The target is a DUF1653 domain-containing protein.

Target sequence: MALQRGIYQHYKGQLYQVFHVARHSETEEELVVYQCLYGDYSMWVRPLAMFTETVQLADGQIQPRFKLIQAT

Starting minibinder sequence: GIPKPFEDPEAARAVARDAARRLARRLFGTDDMTVRITPLPPDAAGRFVFRAEFFDPRGNFRRAVAIKIARRGD

The predicted pose of the binder on its target:
């Protein structure tokens, strides 16, 4: 599944730049490679399923863990 | 079963290496970089963190980045 490259907002409000989906060389699991746009600007990795999932907030609302803000 | 990357340091290292190899294309415009992965102390939240060092085909160091492995719930 292709993931749109771009700037995403985490449900806690922080912004991240998604660069690529990599493939795990042994399991073939897809991995999202992204960078926080704050603080130390570190690179991050998570499985695609964990990037594209929804979360339930304390008030019961359901929203994406990461919401696309601007495609690049 | 295969260990999850946020639960096992060797699984995390493999994920970091594959992520770094893909990232090299964006950073350097080529597939010819060599990547060395070295564990760093966990961050304040206890995540696995790796230093990815990039070397050109002649073996010269070009750049290093830190790669954090997200945990369930991040």
């Amino acid at each position: 599944m292709a993931l749109q490259r771009g700037i995403y907002q985490h449900y806690k409000g922080q912004l991240y730049q998604v660069f690529h989906v990599a493939r795990h060389s042994e399991t073939e699991e897809e991995l999202v490679v992204y960078q926080c746009l704050y603080g130390d600007y570190s690179m991050w990795v998570r499985p695609l399923a964990m990037f594209t999932e929804t979360v339930q907030l304390a008030d019961g609302q359901i929203q994406p863990r990461f919401k696309l803000i601007q495609a690049t | 079963g295969i260990p999850k990357p946020f639960e096992d340091p060797e699984a995390a290292r493999a994920v970091a290496r594959d992520a770094a190899r893909r990232l090299a294309r964006r950073l350097f415009g080529t597939d010819d970089m060599t990547v060395r992965i070295t564990p760093l102390p966990p961050d304040a939240a206890g995540r696995f963190v790796f230093r990815a060092e990039f070397f050109d085909p002649r073996g010269n160091f070009r750049r290093a980045v830190a790669i954090k492995i997200a945990r369930r719930g991040d």

All structures and outcomes here are model predictions, and none was measured in an experiment.

The first mutant, R71->P, was predicted to bind worse than the starting design, which served as the baseline. The binder's R71 sat in a loop and only grazed the target's M50, yet with proline there the model could not place the binder reliably. Proline restricts the backbone, so the loop's shape may have mattered more than that contact.

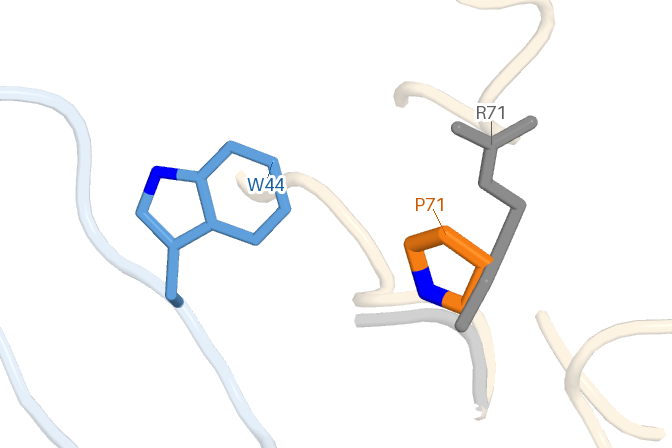
R71->P near the target's W44, with the old side chain in gray, the new one in orange and target residues in blue. Each close-up shows one of several predicted models, with close polar atoms joined by dashes; a bond that most other predictions lack is treated as absent in the text.

Versus the baseline, D18->Q was computed to bind worse. In the binder's first helix, D18 had rested against the target's H24 and S25, hydrogen bonding to both the side chain and backbone of S25. The mutant had no dependable pose, perhaps because the longer glutamine disturbed those bonds and offered little in return.

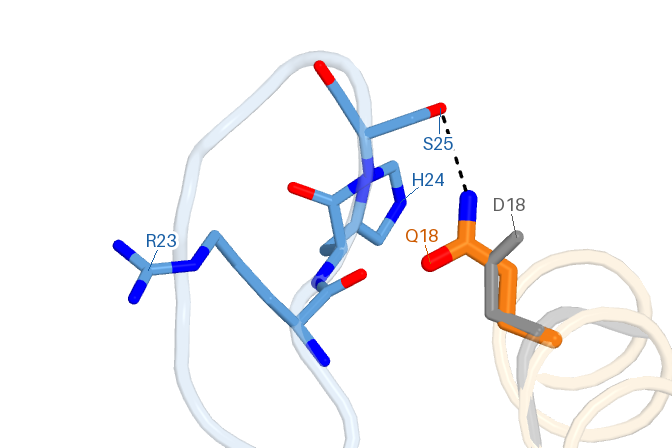
D18->Q beside the target's R23, H24 and S25.

As a variant of the baseline, R22->V was a stronger binder in the prediction. This helix position gave up a hydrogen bond to the target's H20 but stayed against H20 and A22. The binder's A19 and L23 both gained contact with the target's V33, while its R26 lost contact with H20. A compact side chain may have let the helix settle onto this hydrophobic patch. The mutant became the baseline.

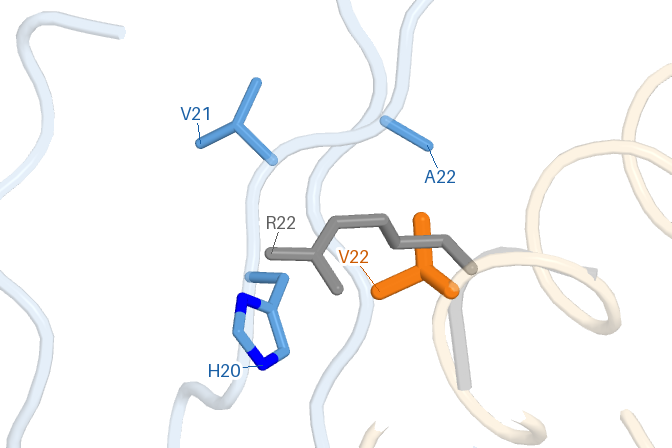
R22->V with the target's H20, V21 and A22.

According to the structural model, D18->H decreased binding. The baseline's aspartate still hydrogen bonded to the backbone of the target's S25, and the histidine mutant could not be docked with confidence. Like glutamine, histidine may have sacrificed that bond without fitting well enough to compensate.

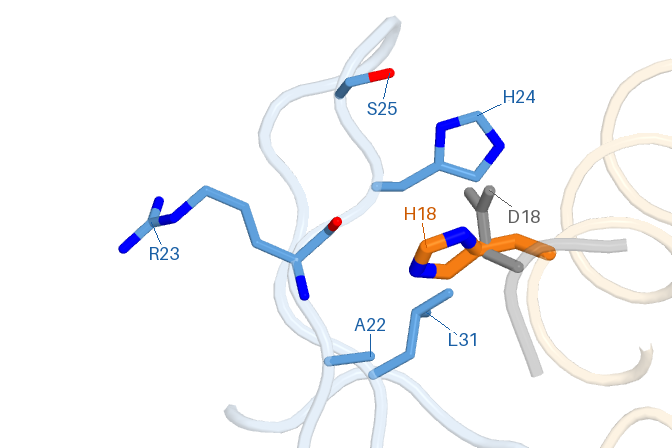
D18->H among the target's A22, R23, H24, S25 and L31.

P5->Y in the binder was predicted to be on par with the baseline. The loop proline had only brushed the target's P47, whereas tyrosine lay against H24, L31 and P47. The binder's P3, F6 and V15 also picked up contacts, and its I2 lost the target's T27. The added packing brought no clear benefit, and the mutation was not kept.

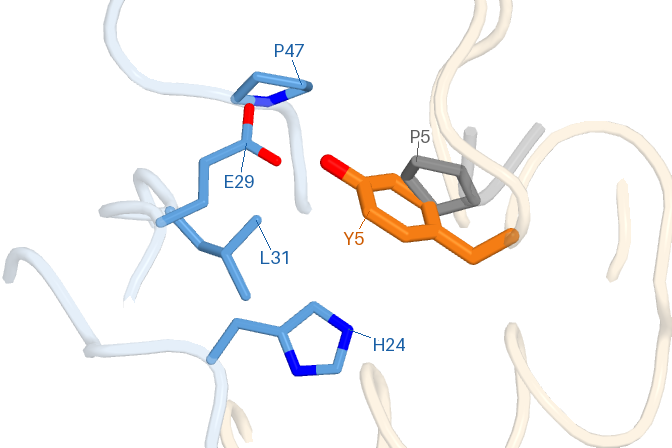
P5->Y with the target's H24, E29, L31 and P47.

With I67->V in place, the modelled binder underperformed the baseline. Both side chains, on the binder's third strand, made only glancing contact with the target's M43 and V45, so the contacts do not explain the loss.

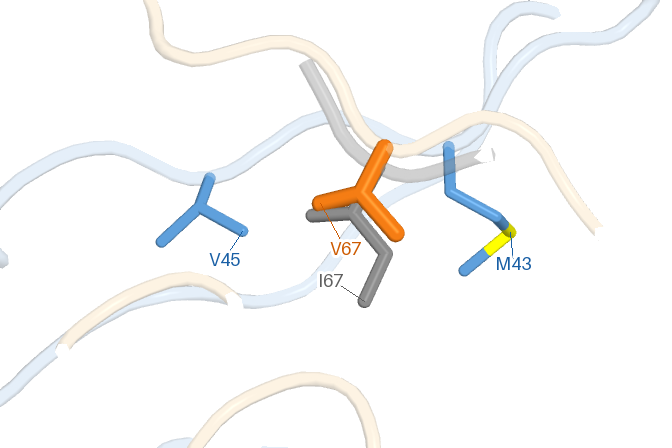
I67->V next to the target's M43 and V45.

The double mutant A19->K + R47->L was expected to bind far worse. The binder's A19 had nestled against the target's V33 and V45, and its loop residue R47 against W44. No reliable pose emerged for the mutant. Forcing a long, charged lysine into a tight hydrophobic spot is a plausible cause, although neither mutation was tested alone.

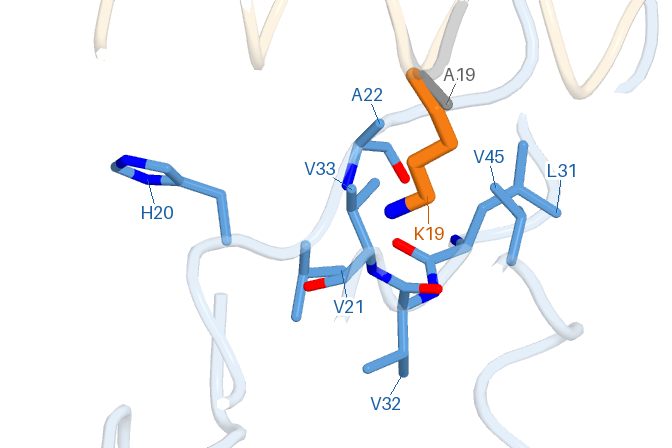
A19->K, laid onto the earlier design's pose, with target residues including L31, V33 and V45.

Compared with the baseline, L23->W + R47->V was predicted to bind about equally well. Tryptophan kept the helix's contacts with the target's V33 and M43 and added F19, while valine still met the target's W44. Elsewhere, the binder's V22 took over from A19 against V33, and its V65 reached M43. The pair seemed to be tolerated, but it was not carried forward.

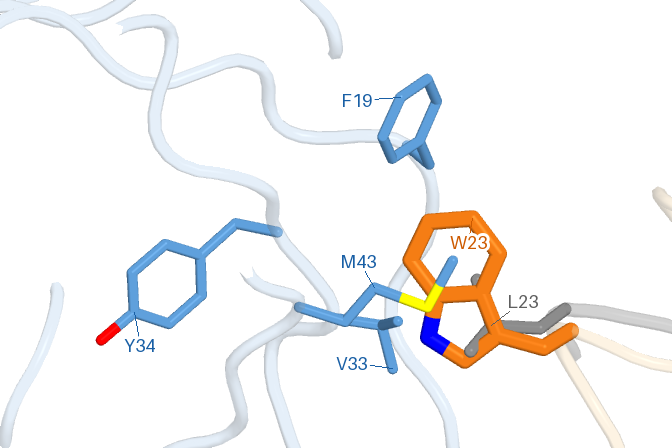
L23->W with the target's F19, V33, Y34 and M43.

As a variant of the baseline, A70->R was a far weaker binder in the model. The binder's A70 had tucked against the target's W44 and R46 while making a backbone hydrogen bond with V45. Arginine left the binder without a trustworthy placement, probably because it was too bulky for a spot where the two backbones ran so close.

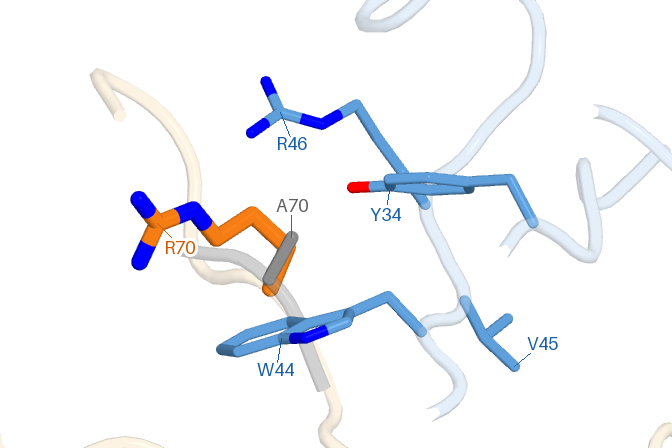
A70->R among the target's Y34, W44, V45 and R46.

According to the model, R72->P + D74->S left binding essentially unaffected. The binder's R72 had skimmed the target's M50 and E53, and proline sat more firmly on M50. Serine kept the hydrogen bonds from position 74 to the target's R46 and R65, as one might expect of bonds made through the backbone. The baseline stayed as it was.

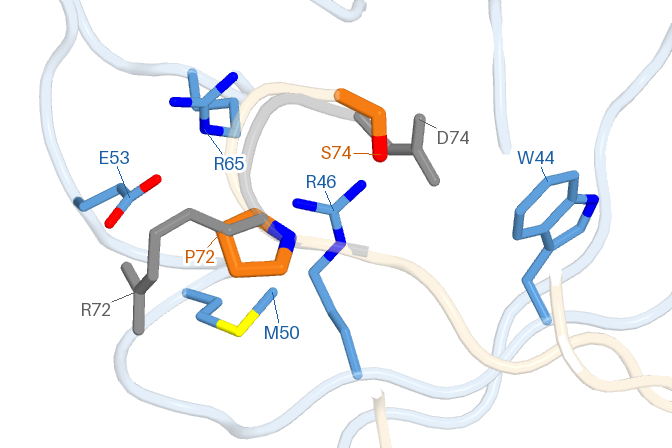
R72->P + D74->S with the target's W44, R46, M50, E53 and R65.

I2->P + D18->I gave a better predicted binder than the baseline. Proline kept position 2 against the target's T27. Isoleucine traded the hydrogen bond to the target's S25 for packing against H24 and L31, and the binder's V22 shifted its contact from A22 to V33. A branched hydrophobic side chain may have repaid the lost bond in a way glutamine and histidine could not, though the gain cannot be assigned to either mutation alone. Both entered the baseline.

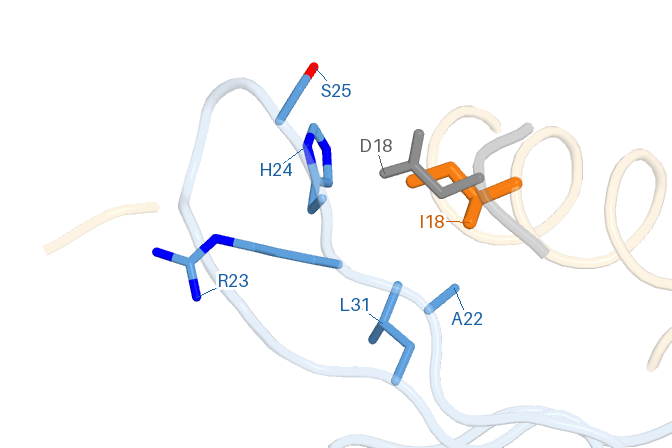
D18->I beside the target's A22, R23, H24, S25 and L31.

With A19->L in place, the binder fell far short of the baseline in the prediction. Alanine had fitted against the target's V33 and V45, and the leucine mutant found no convincing pose. Leucine suits a pair of valines chemically, so the likely problem was size, which would also fit the earlier mutant carrying lysine here.

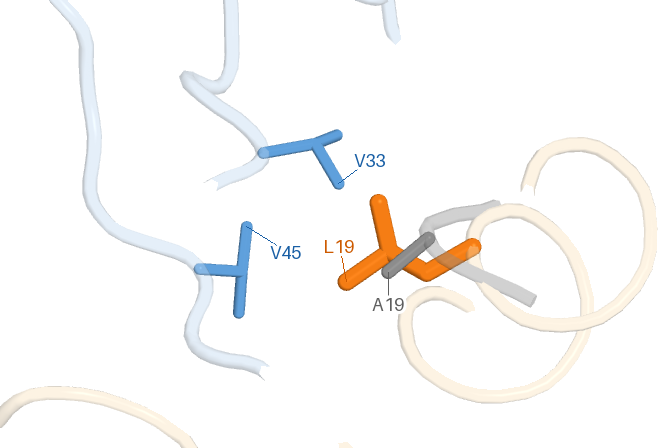
A19->L facing the target's V33 and V45.

The A66->T mutant was computed to bind better. This position on the binder's third strand kept its backbone hydrogen bond to the target's M43 and gained contact with S42, which the binder's K68 gave up. Threonine favors strands, so it may have steadied the pairing between the chains as well. The mutation was carried forward.

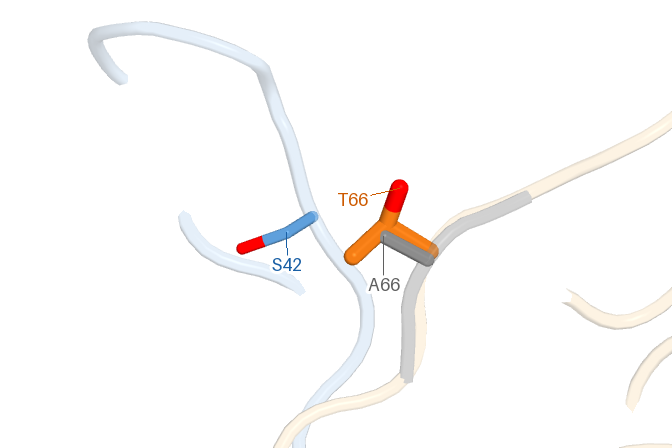
A66->T next to the target's S42.

Versus that new baseline, R26->E was predicted to bind far better. The binder's R26, on the first helix, had leaned on the target's F19. Glutamate kept that contact and formed a salt bridge with the target's R5, while the binder's L23 and K68 regained V33 and S42, respectively. Swapping a positive charge for a negative one near R5 probably drove the gain. This mutant became the baseline.

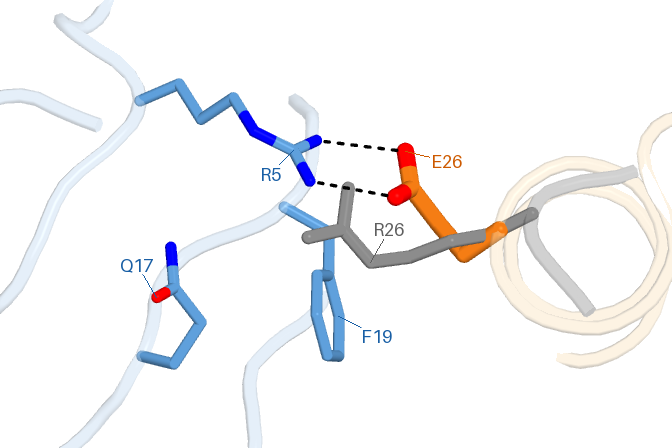
R26->E with the target's R5, Q17 and F19.

As a variant of the baseline, E26->Y + D74->W was modelled as a far weaker binder. Tyrosine stayed against the target's F19 and hydrogen bonded to its backbone and to R5, but the salt bridge was gone. Tryptophan kept the backbone bonds at position 74, spread over the target's H10, K12, Q14 and W44, and hydrogen bonded to Y16, while the binder's G73 lost its bond to R65. Losing the charge pair may have outweighed all the new contacts, though the bulky tryptophan could also have been responsible.

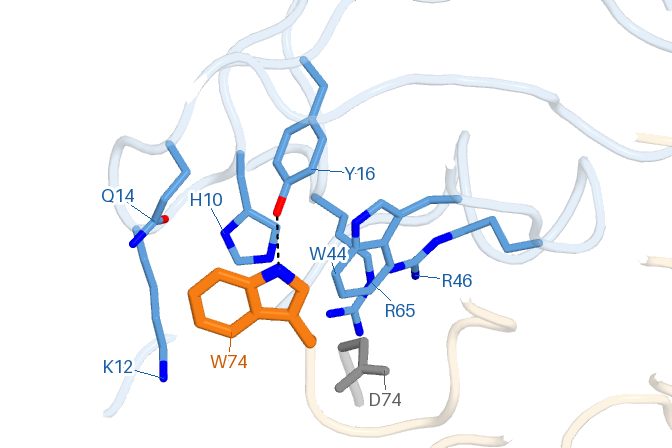
D74->W among the target's H10, K12, Q14, Y16, W44, R46 and R65.

In the structural model, F6->W left binding about the same. The binder's loop phenylalanine had rested on the target's M50, and the larger ring reached P47 too. As at position 5, extra aromatic contact in this loop made little difference, and the mutation was not kept.

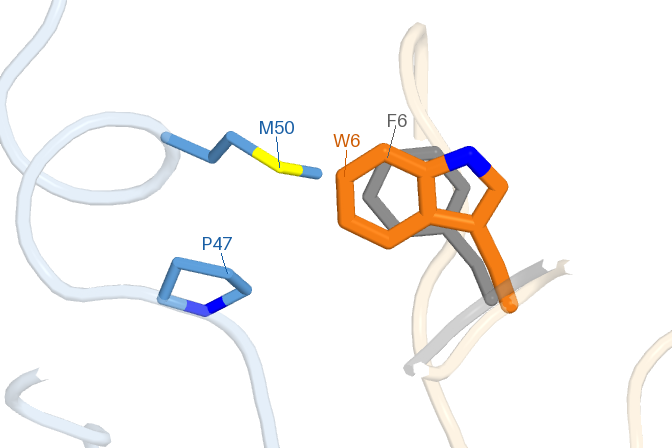
F6->W beside the target's P47 and M50.

A70->F gave a far poorer predicted binder than the baseline. Phenylalanine preserved the backbone bond to the target's V45 and the contact with R46, but it lost W44 and lay against P47 and M50 instead. Together with the arginine mutant, this suggested that only a small side chain could sit comfortably beside W44.

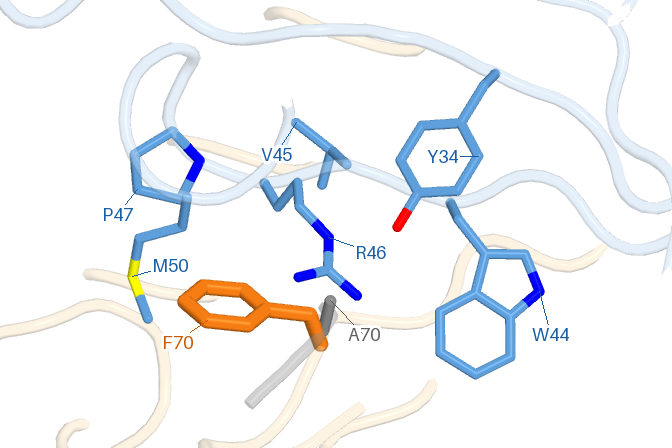
A70->F with the target's Y34, W44, V45, R46, P47 and M50.

The best design overall carried I2->P + D18->I + R22->V + R26->E + A66->T. It was predicted to bind far better than the starting design, and its interface was modelled with confidence.

Final sequence: GPPKPFEDPEAARAVARIAARVLARELFGTDDMTVRITPLPPDAAGRFVFRAEFFDPRGNFRRAVTIKIARRGD

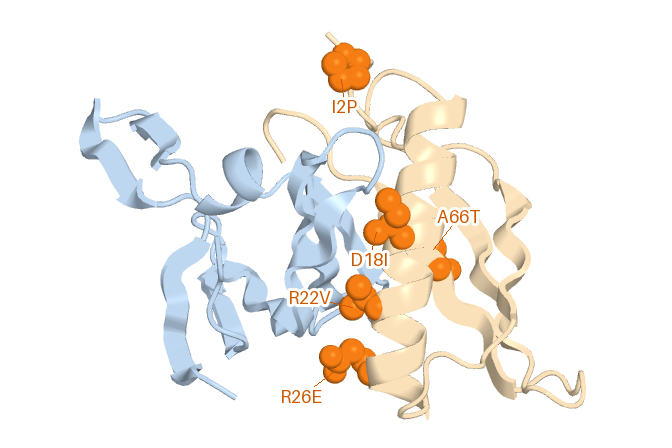
The whole final complex, with the target in pale blue, the binder in pale orange and the side chains that differ from the start as orange spheres.

Against this target, the predictions favor a helix that lays hydrophobic side chains over the target's L31, V33, M43 and V45. The binder's V15, I18, A19, V22 and L23 supply that face. Position 19 does best kept small, and valine suits position 22 better than arginine. Isoleucine at 18 is supported only alongside proline at 2. Further along the helix, the predictions strongly favor glutamate at 26, paired with the target's R5.

The other half of the modelled interface relies heavily on backbone hydrogen bonds. The binder's T66, K68 and A70 pair with the target's M43 and V45, and its G73 and D74 hold the tail against the target's R65, with D74 also reaching R46. Threonine is preferred at 66 and alanine at 70. The predictions argue against bulk at 19 or 70, glutamine or histidine at 18, valine at 67 and proline at 71, and they give no clear reward for larger aromatic side chains at 5 or 6.